# Designing a minibinder against NusG

A tryptophan sits on a loop of our target, at a site it shares with other aromatic residues and several arginines. The target is NusG, a transcription termination/antitermination protein from Novosphingobium, and the binder is a 70-residue helical miniprotein. Every structure and binding outcome here is predicted, not measured.

Target sequence: MSVSCNTGSSRRDFGAWYVAVTQPRRESMAIENLRRQNFPTFFPRVPQGAARSRSVALAPLFPGYVFVSFCRETHRWQSINGTVGVRTLLGRESRGPARVPRATMDALFSRCPQGVWDSAVGTLQRGDPVKVVSGPLAGASARFDEFLPRERVRILLQCLGGEVEASCSVASIEEML

Starting binder: MSDSAEVGIFLLRPLGKYLGHPSLVEEFVRLVESDDEDSDKEIEKLLKKNSNKVEIIDQLAAFYDELRSQ

Folding the sequences together gives this model.
């Protein structure tokens, strides 16, 4: 995929992301001031407890760190270090700011489409070992097959003579490591 | 290890936890940080063994590829 610097208002970023280390409890201030300088920012948060998707208090996924996007070759990114609320860009002084790996940013955006972590339902993959922890099949070992509508899953129970399909609530299974 | 790699490791740990694979990420990080003769082979073996975990494996593989290019 080709990446270029751009200034479009509908664009998420300039193709590269970096990390601004904020002063304690100054993330919102840093974000506001970076945005006023036209730097896109990203500050992912997660519901407290991580296992719940209810309307609860949100906590930073990375406390004290704000993602910021700029083109290292063409933007005046050095102004970020002097931004109120920002302590410094993450990186070694002699090498400048450290770029966040692209795959990491893509995963974070995919998982946090509005800046808030979408719950962990999508972490299971076909074939993953799971254990049924509640309901009529509690105690059974199985392999995850696929998600079904209405927060259910299809699993493949391990039986003598093969595997048997069953369905249960997502809440009734846990991943085995 | 590069500055980008250090940032990547820092970010991988919480991601592994929230994606449901914290042990996989810790083993990966252990191998990356050990930097001994067999680490590259063990990393490739770990990634292949877990290839069905597409979301986290894509991140680990991309991180590892970036590490090797430095």
């Amino acid at each position: 995929m080709s990446v270029s610097c751009n200034t479009g208002s509908s664009r998420r970023d300039f193709g590269a992301w970096y990390v601004a280390v904020t002063q304690p409890r100054r993330e919102s201030m840093a974000i506001e001031n970076l945005r006023r300088q036209n730097f896109p920012t990203f500050f992912p948060r997660v519901p407290q407890g991580a296992a719940r998707s209810r309307s609860v208090a949100l906590a930073p996924l990375f406390p004290g760190y704000v993602f910021v996007s700029f083109c290292r070759e063409t933007h005046r990114w050095q102004s970020i270090n002097g931004t109120v609320g920002v302590r410094t860009l993450l990186g070694r002084e002699s090498r400048g700011p450290a770029r966040v790996p692209r795959a990491t940013m893509d995963a974070l955006f995919s998982r946090c489409p509005q800046g808030v972590w979408d719950s962990a339902v999508g972490t299971l993959q076909r074939g993953d070992p799971v254990k049924v922890v509640s309901g009529p099949l509690a105690g059974a070992s199985a392999r995850f097959d696929e998600f079904l509508p209405r927060e259910r899953v299809r699993i493949l129970l391990q039986c003598l003579g093969g595997e048997v399909e069953a369905s249960c609530s997502v809440a009734s299974i846990e991943e085995m490591l | 290890m590069s500055d980008s790699a250090e940032v990547g490791i820092f970010l991988l740990r919480p991601l592994g936890k929230y994606l449901g694979h914290p042990s996989l990420v810790e083993e990966f990080v252990r191998l990356v940080e050990s930097d001994d003769e067999d680490s590259d082979k063990e990393i490739e073996k770990l990634l292949k063994k877990n290839s069905n975990k597409v979301e986290i494996i894509d991140q680990l593989a991309a991180f590892y590829d970036e590490l090797r290019s430095q």

That tryptophan is the target's Trp117. The binder approaches the site with helices 1 and 4. We build each variant from the current lead, initially the starting design, and compare it with that lead.

## 1. Positions 11 and 14

With Leu11→Thr/Pro14→Met, predicted affinity drops. In the lead, Leu11 nestles among the target's Phe62, Phe67, Val100 and Thr104, while Pro14 rests against Phe62. The variant has no reliable pose. Threonine may be too short and polar for this pocket, though methionine could share the blame.

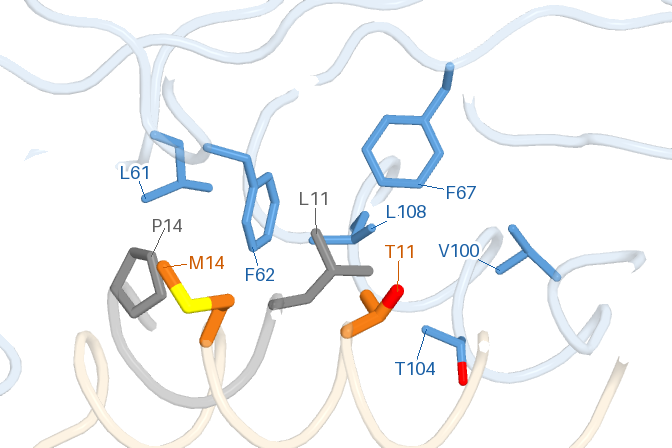
Leu11→Thr/Pro14→Met near the target's Phe62, Phe67 and Val100, with old side chains gray, new ones orange and target residues blue. Only one of the repeated predictions is pictured each time, with dashes for its possible hydrogen bonds; the text follows the consensus of the predictions, so the two can differ.

## 2. Positions 10 and 11

For Phe10→Tyr/Leu11→Gln, modelled binding is greatly diminished. The lead's Phe10 lies against the target's Tyr65, but we cannot place this variant with confidence. Both mutations add polar groups to a greasy face, where shedding water is probably costly.

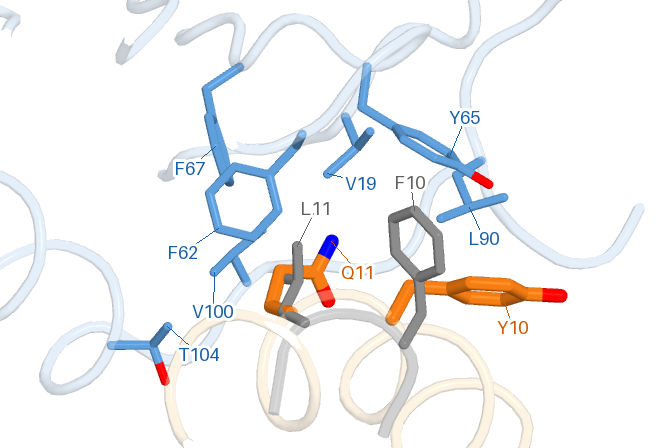
Phe10→Tyr/Leu11→Gln with the target's Phe62, Tyr65, Phe67 and Leu90.

## 3. Positions 11 and 15

After Leu11→Ala/Leu15→Glu, predicted binding deteriorates sharply, and the pose is uncertain. The lead's Leu15 touches the target's Leu108 and Trp117. Glutamate would bring a charge to that nonpolar patch, while alanine would leave the Phe62 pocket underfilled.

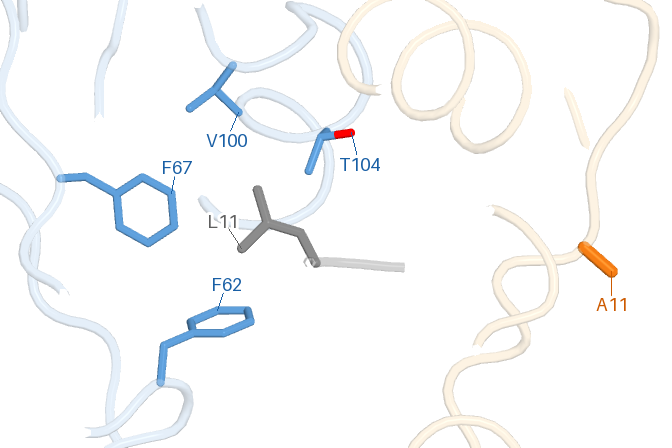
Leu11→Ala, laid onto the earlier pose, with the target's Phe62, Phe67, Val100 and Thr104.

## 4. Positions 1 and 3

With Met1→Gln/Asp3→Asn, the binder is expected to hold on about as tightly as the current lead. Asp3's salt bridge and backbone hydrogen bond to the target's Arg92 disappear, and Asn3 meets Ala98 instead. Gln1 grazes the target's Arg95, where Met1 had no steady partner. The salt bridge seems dispensable, but we keep the starting design.

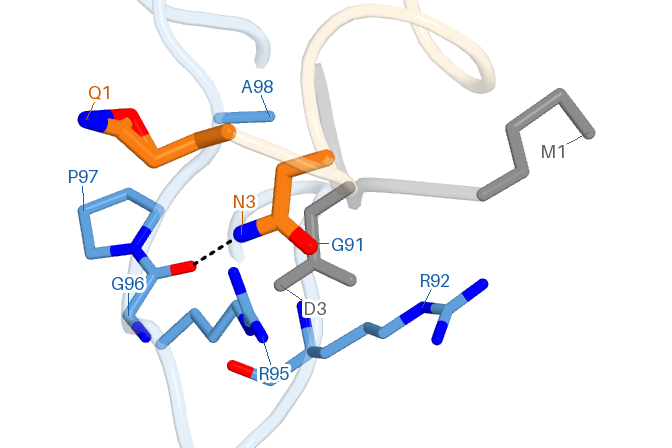
Met1→Gln/Asp3→Asn near the target's Arg92, Arg95 and Ala98.

## 5. Positions 15 and 18

As a result of Leu15→Ser/Tyr18→Trp, much predicted affinity is lost. The lead's Tyr18 fits against the target's Val46, Leu61 and Trp117. No dependable pose emerges, so we can only infer that tryptophan crowds this spot, that serine supplies too little nonpolar surface, or both.

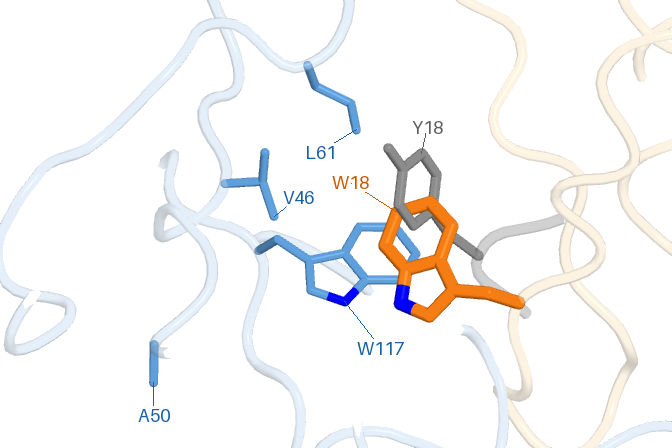
Tyr18→Trp beside the target's Val46, Leu61 and Trp117.

## 6. Positions 18 and 19

The Tyr18→Pro/Leu19→Gln mutant shows far weaker computed binding and no settled placement. Both original residues touch the target's Trp117. Proline removes the aromatic ring and may distort helix 1, while glutamine makes the neighboring position polar.

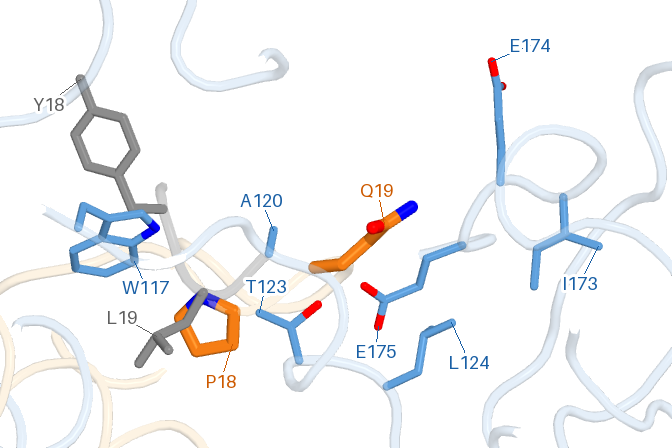
Tyr18→Pro/Leu19→Gln, laid onto the earlier pose, near the target's Trp117, Leu124 and Ile173.

## 7. Positions 1 and 11

Predicted binding after Met1→Phe/Leu11→Met remains comparable. Met11 keeps leucine's partners on the target, Phe62, Phe67, Val100 and Thr104, while Phe1 only brushes Arg92. Elsewhere, the binder's Phe10 gains contacts and Glu6 loses its salt bridge. The pocket apparently accepts another sizeable hydrophobic side chain. The lead is unchanged.

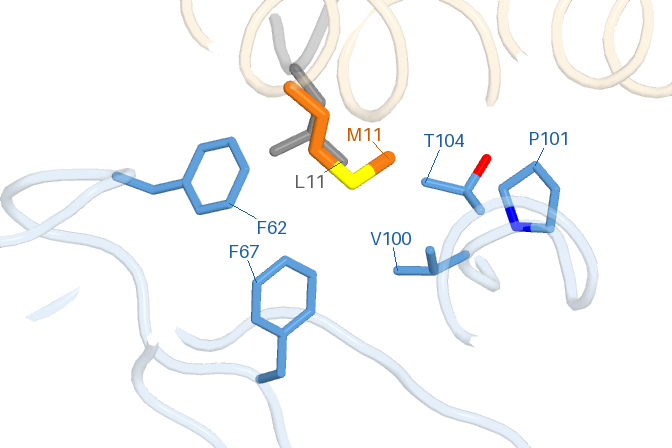
Leu11→Met among the target's Phe62, Phe67, Val100 and Thr104.

## 8. Positions 4 and 15

After Ser4→Tyr/Leu15→Gly, the binder is predicted to grip far more loosely than the current lead. Its position on the target is unresolved. The lead's Ser4 hydrogen-bonds to the backbone of the target's Arg99, where tyrosine may be too bulky. Glycine strips away the side chain at 15 and tends to loosen a helix.

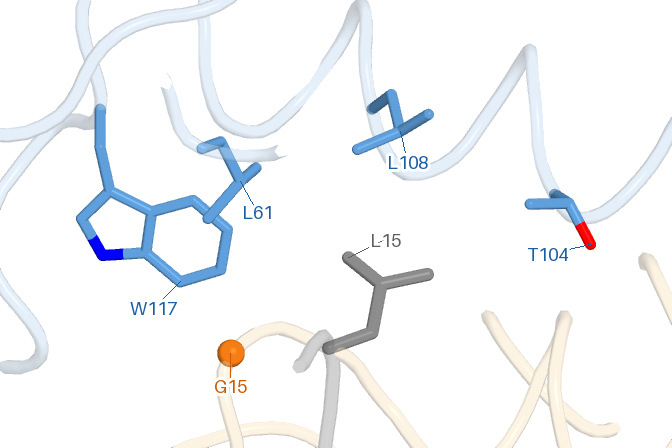
Leu15→Gly, laid onto the earlier pose, with the target's Leu108 and Trp117.

## 9. Positions 3 and 4

Asp3→Phe/Ser4→Lys costs predicted affinity, and we get no trustworthy pose. The mutations replace the residues that bond to the target's Arg92 and Arg99. Since variant 4 manages without Asp3's salt bridge, the likelier problems are added bulk or a lysine close to arginines.

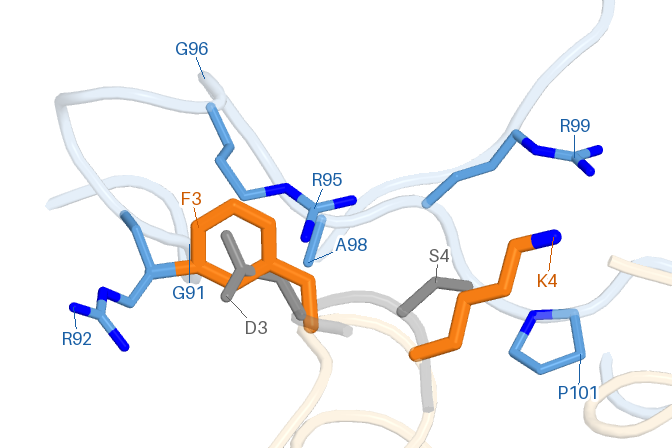
Asp3→Phe/Ser4→Lys near the target's Arg92, Arg95 and Arg99.

## 10. Positions 11 and 53

For Leu11→Arg/Lys53→Gln, modelled binding is strongly diminished, with no convincing pose. The lead's Lys53 only skims the target's Asp128 and Glu175. Suspicion therefore falls mainly on arginine, which would bury a charge between the target's phenylalanines.

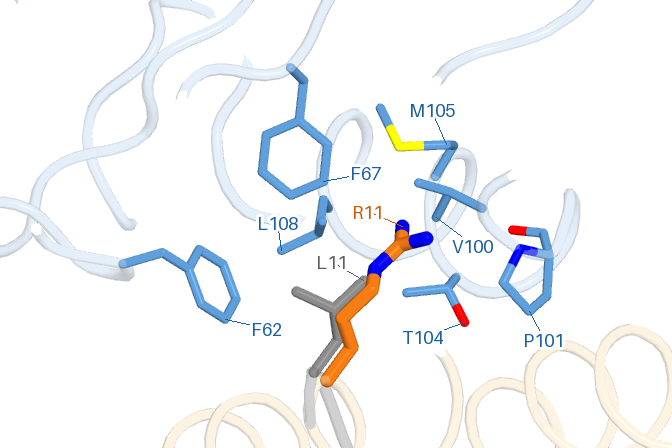
Leu11→Arg, laid onto the earlier pose, with the target's Phe62, Phe67 and Val100.

## 11. Positions 3 and 18

After Asp3→Thr/Tyr18→Phe, predicted binding deteriorates. Threonine gives up the charge facing the target's Arg92, and phenylalanine keeps the ring that faced Trp117 but drops the hydroxyl. The pose is uncertain, and the earlier contacts do not explain the loss.

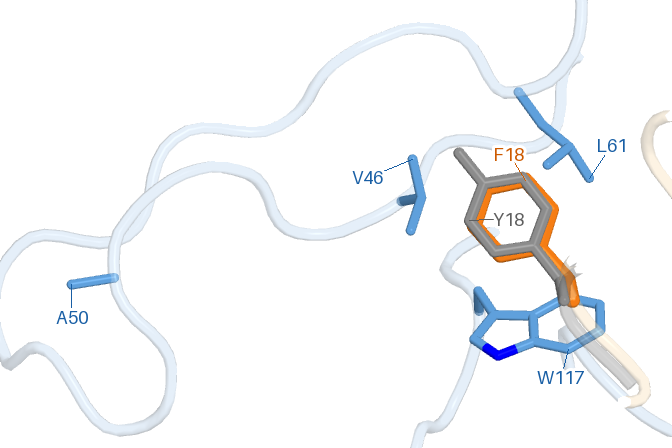
Tyr18→Phe beside the target's Val46, Leu61 and Trp117.

## 12. Positions 11 and 19

With Leu11→Lys/Leu19→Tyr, we expect a much looser hold than the current lead's. The model cannot seat this binder reliably. Lysine, like arginine, probably suits the nonpolar Phe62 pocket poorly, though the larger residue facing the target's Trp117 may contribute.

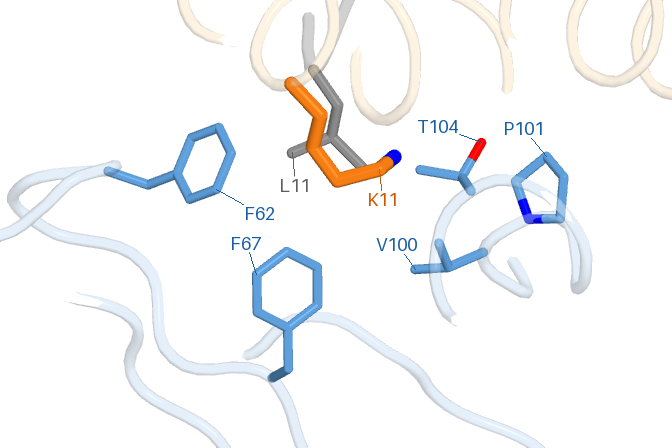
Leu11→Lys with the target's Phe62, Phe67, Val100 and Thr104.

## 13. Positions 15 and 58

As a result of Leu15→Ile/Asp58→Glu, predicted affinity rises substantially. Ile15 still touches the target's Leu108 but no longer Trp117, and neither acid at 58 has a steady partner. These contacts do not account for the gain. Isoleucine might fit more snugly, or glutamate might steady helix 4. We carry both mutations into the new lead.

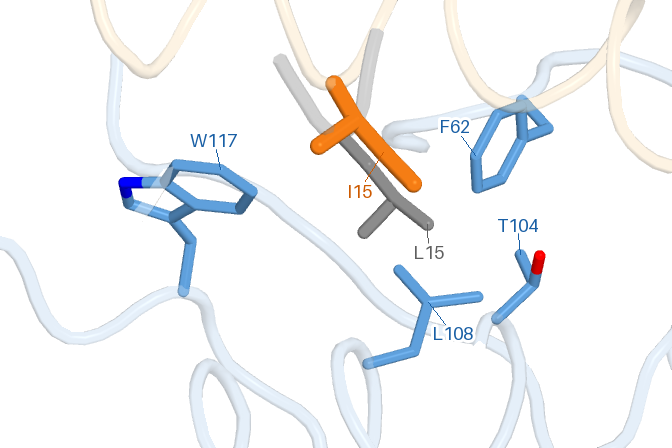
Leu15→Ile among the target's Phe62, Thr104, Leu108 and Trp117.

## 14. Positions 59 and 70

The Gln59→Leu/Gln70→Leu mutant shows enhanced computed binding. Gln59 meets the target's Ala107, and Leu59 adds Ala103, plausibly because a nonpolar side chain suits these alanines. Position 70 merely grazes the target's Arg99 either way. The binder's Gly20 and His21 also pick up hydrogen bonds to the target's Glu175, so the benefit may be spread out. This variant becomes the lead.

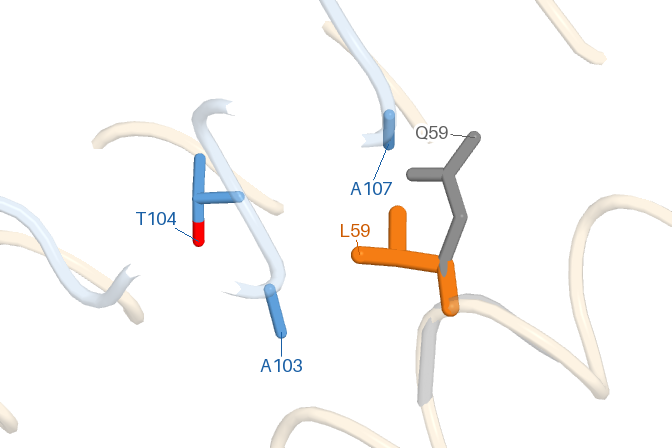
Gln59→Leu, with the old binder laid onto the new pose, near the target's Ala103, Thr104 and Ala107.

## 15. Positions 6 and 59

Predicted binding after Glu6→Arg/Leu59→Phe improves. Phe59 leaves the target's Ala103, keeps Ala107 and reaches Leu108 and Trp117. The binder's Glu58 now forms a salt bridge with the target's Arg111. Meanwhile, Arg6 trades a salt bridge with the target's Arg92 for a nearby like charge. The ring's reach probably outweighs that repulsion, although the two mutations are not tested separately. We keep both.

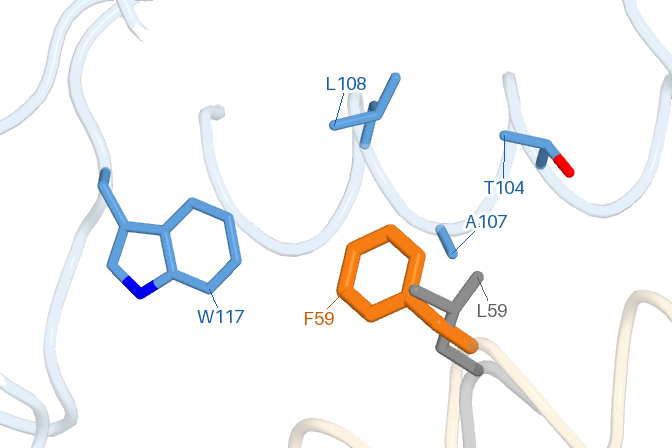
Leu59→Phe, with the old binder laid onto the new pose, near the target's Ala107, Leu108 and Trp117.

## What the predictions favor

Our best design carries Glu6→Arg/Leu15→Ile/Asp58→Glu/Gln59→Phe/Gln70→Leu. It has a confidently modelled interface and is predicted to bind far better than the start.

Final binder: MSDSARVGIFLLRPIGKYLGHPSLVEEFVRLVESDDEDSDKEIEKLLKKNSNKVEIIEFLAAFYDELRSL

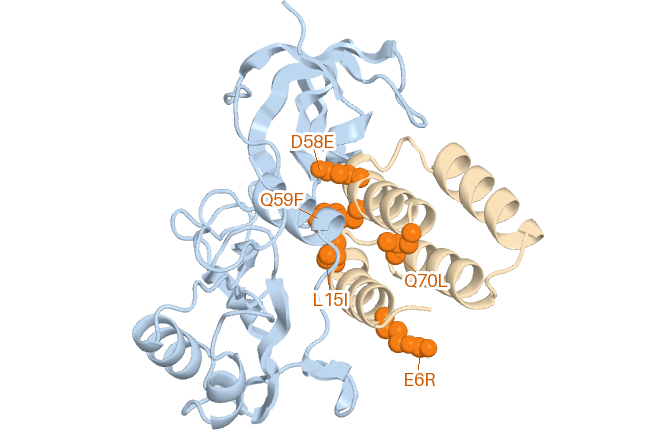
The final complex, with the target pale blue, the binder pale orange and side chains that differ from the start as orange spheres.

The predictions favor a hydrophobic stripe along the binder's helix 1. Position 11 takes leucine or methionine against the target's Phe62, Phe67 and Val100, flanked by the binder's Val7, Phe10 and Pro14. Position 15 favors a branched nonpolar residue, with isoleucine ending up against the target's Phe62. The binder's Tyr18 and Leu19 cover Trp117 and are best retained.

On helix 4, the models favor a large hydrophobic residue at 59, with phenylalanine spanning the target's Ala107, Leu108 and Trp117, and Phe63 meeting its Pro101. Polar contacts line the rim: the binder's Glu55 and Glu58 pair with Arg111, while its Ser4 and Glu66 hydrogen-bond to target backbone. Salt bridges to the target's Arg92 appear negotiable.

Although every variant pairs mutations, the predictions consistently argue against small, polar or charged residues at binder positions 11 and 15, and against disturbing the cluster around the target's Trp117.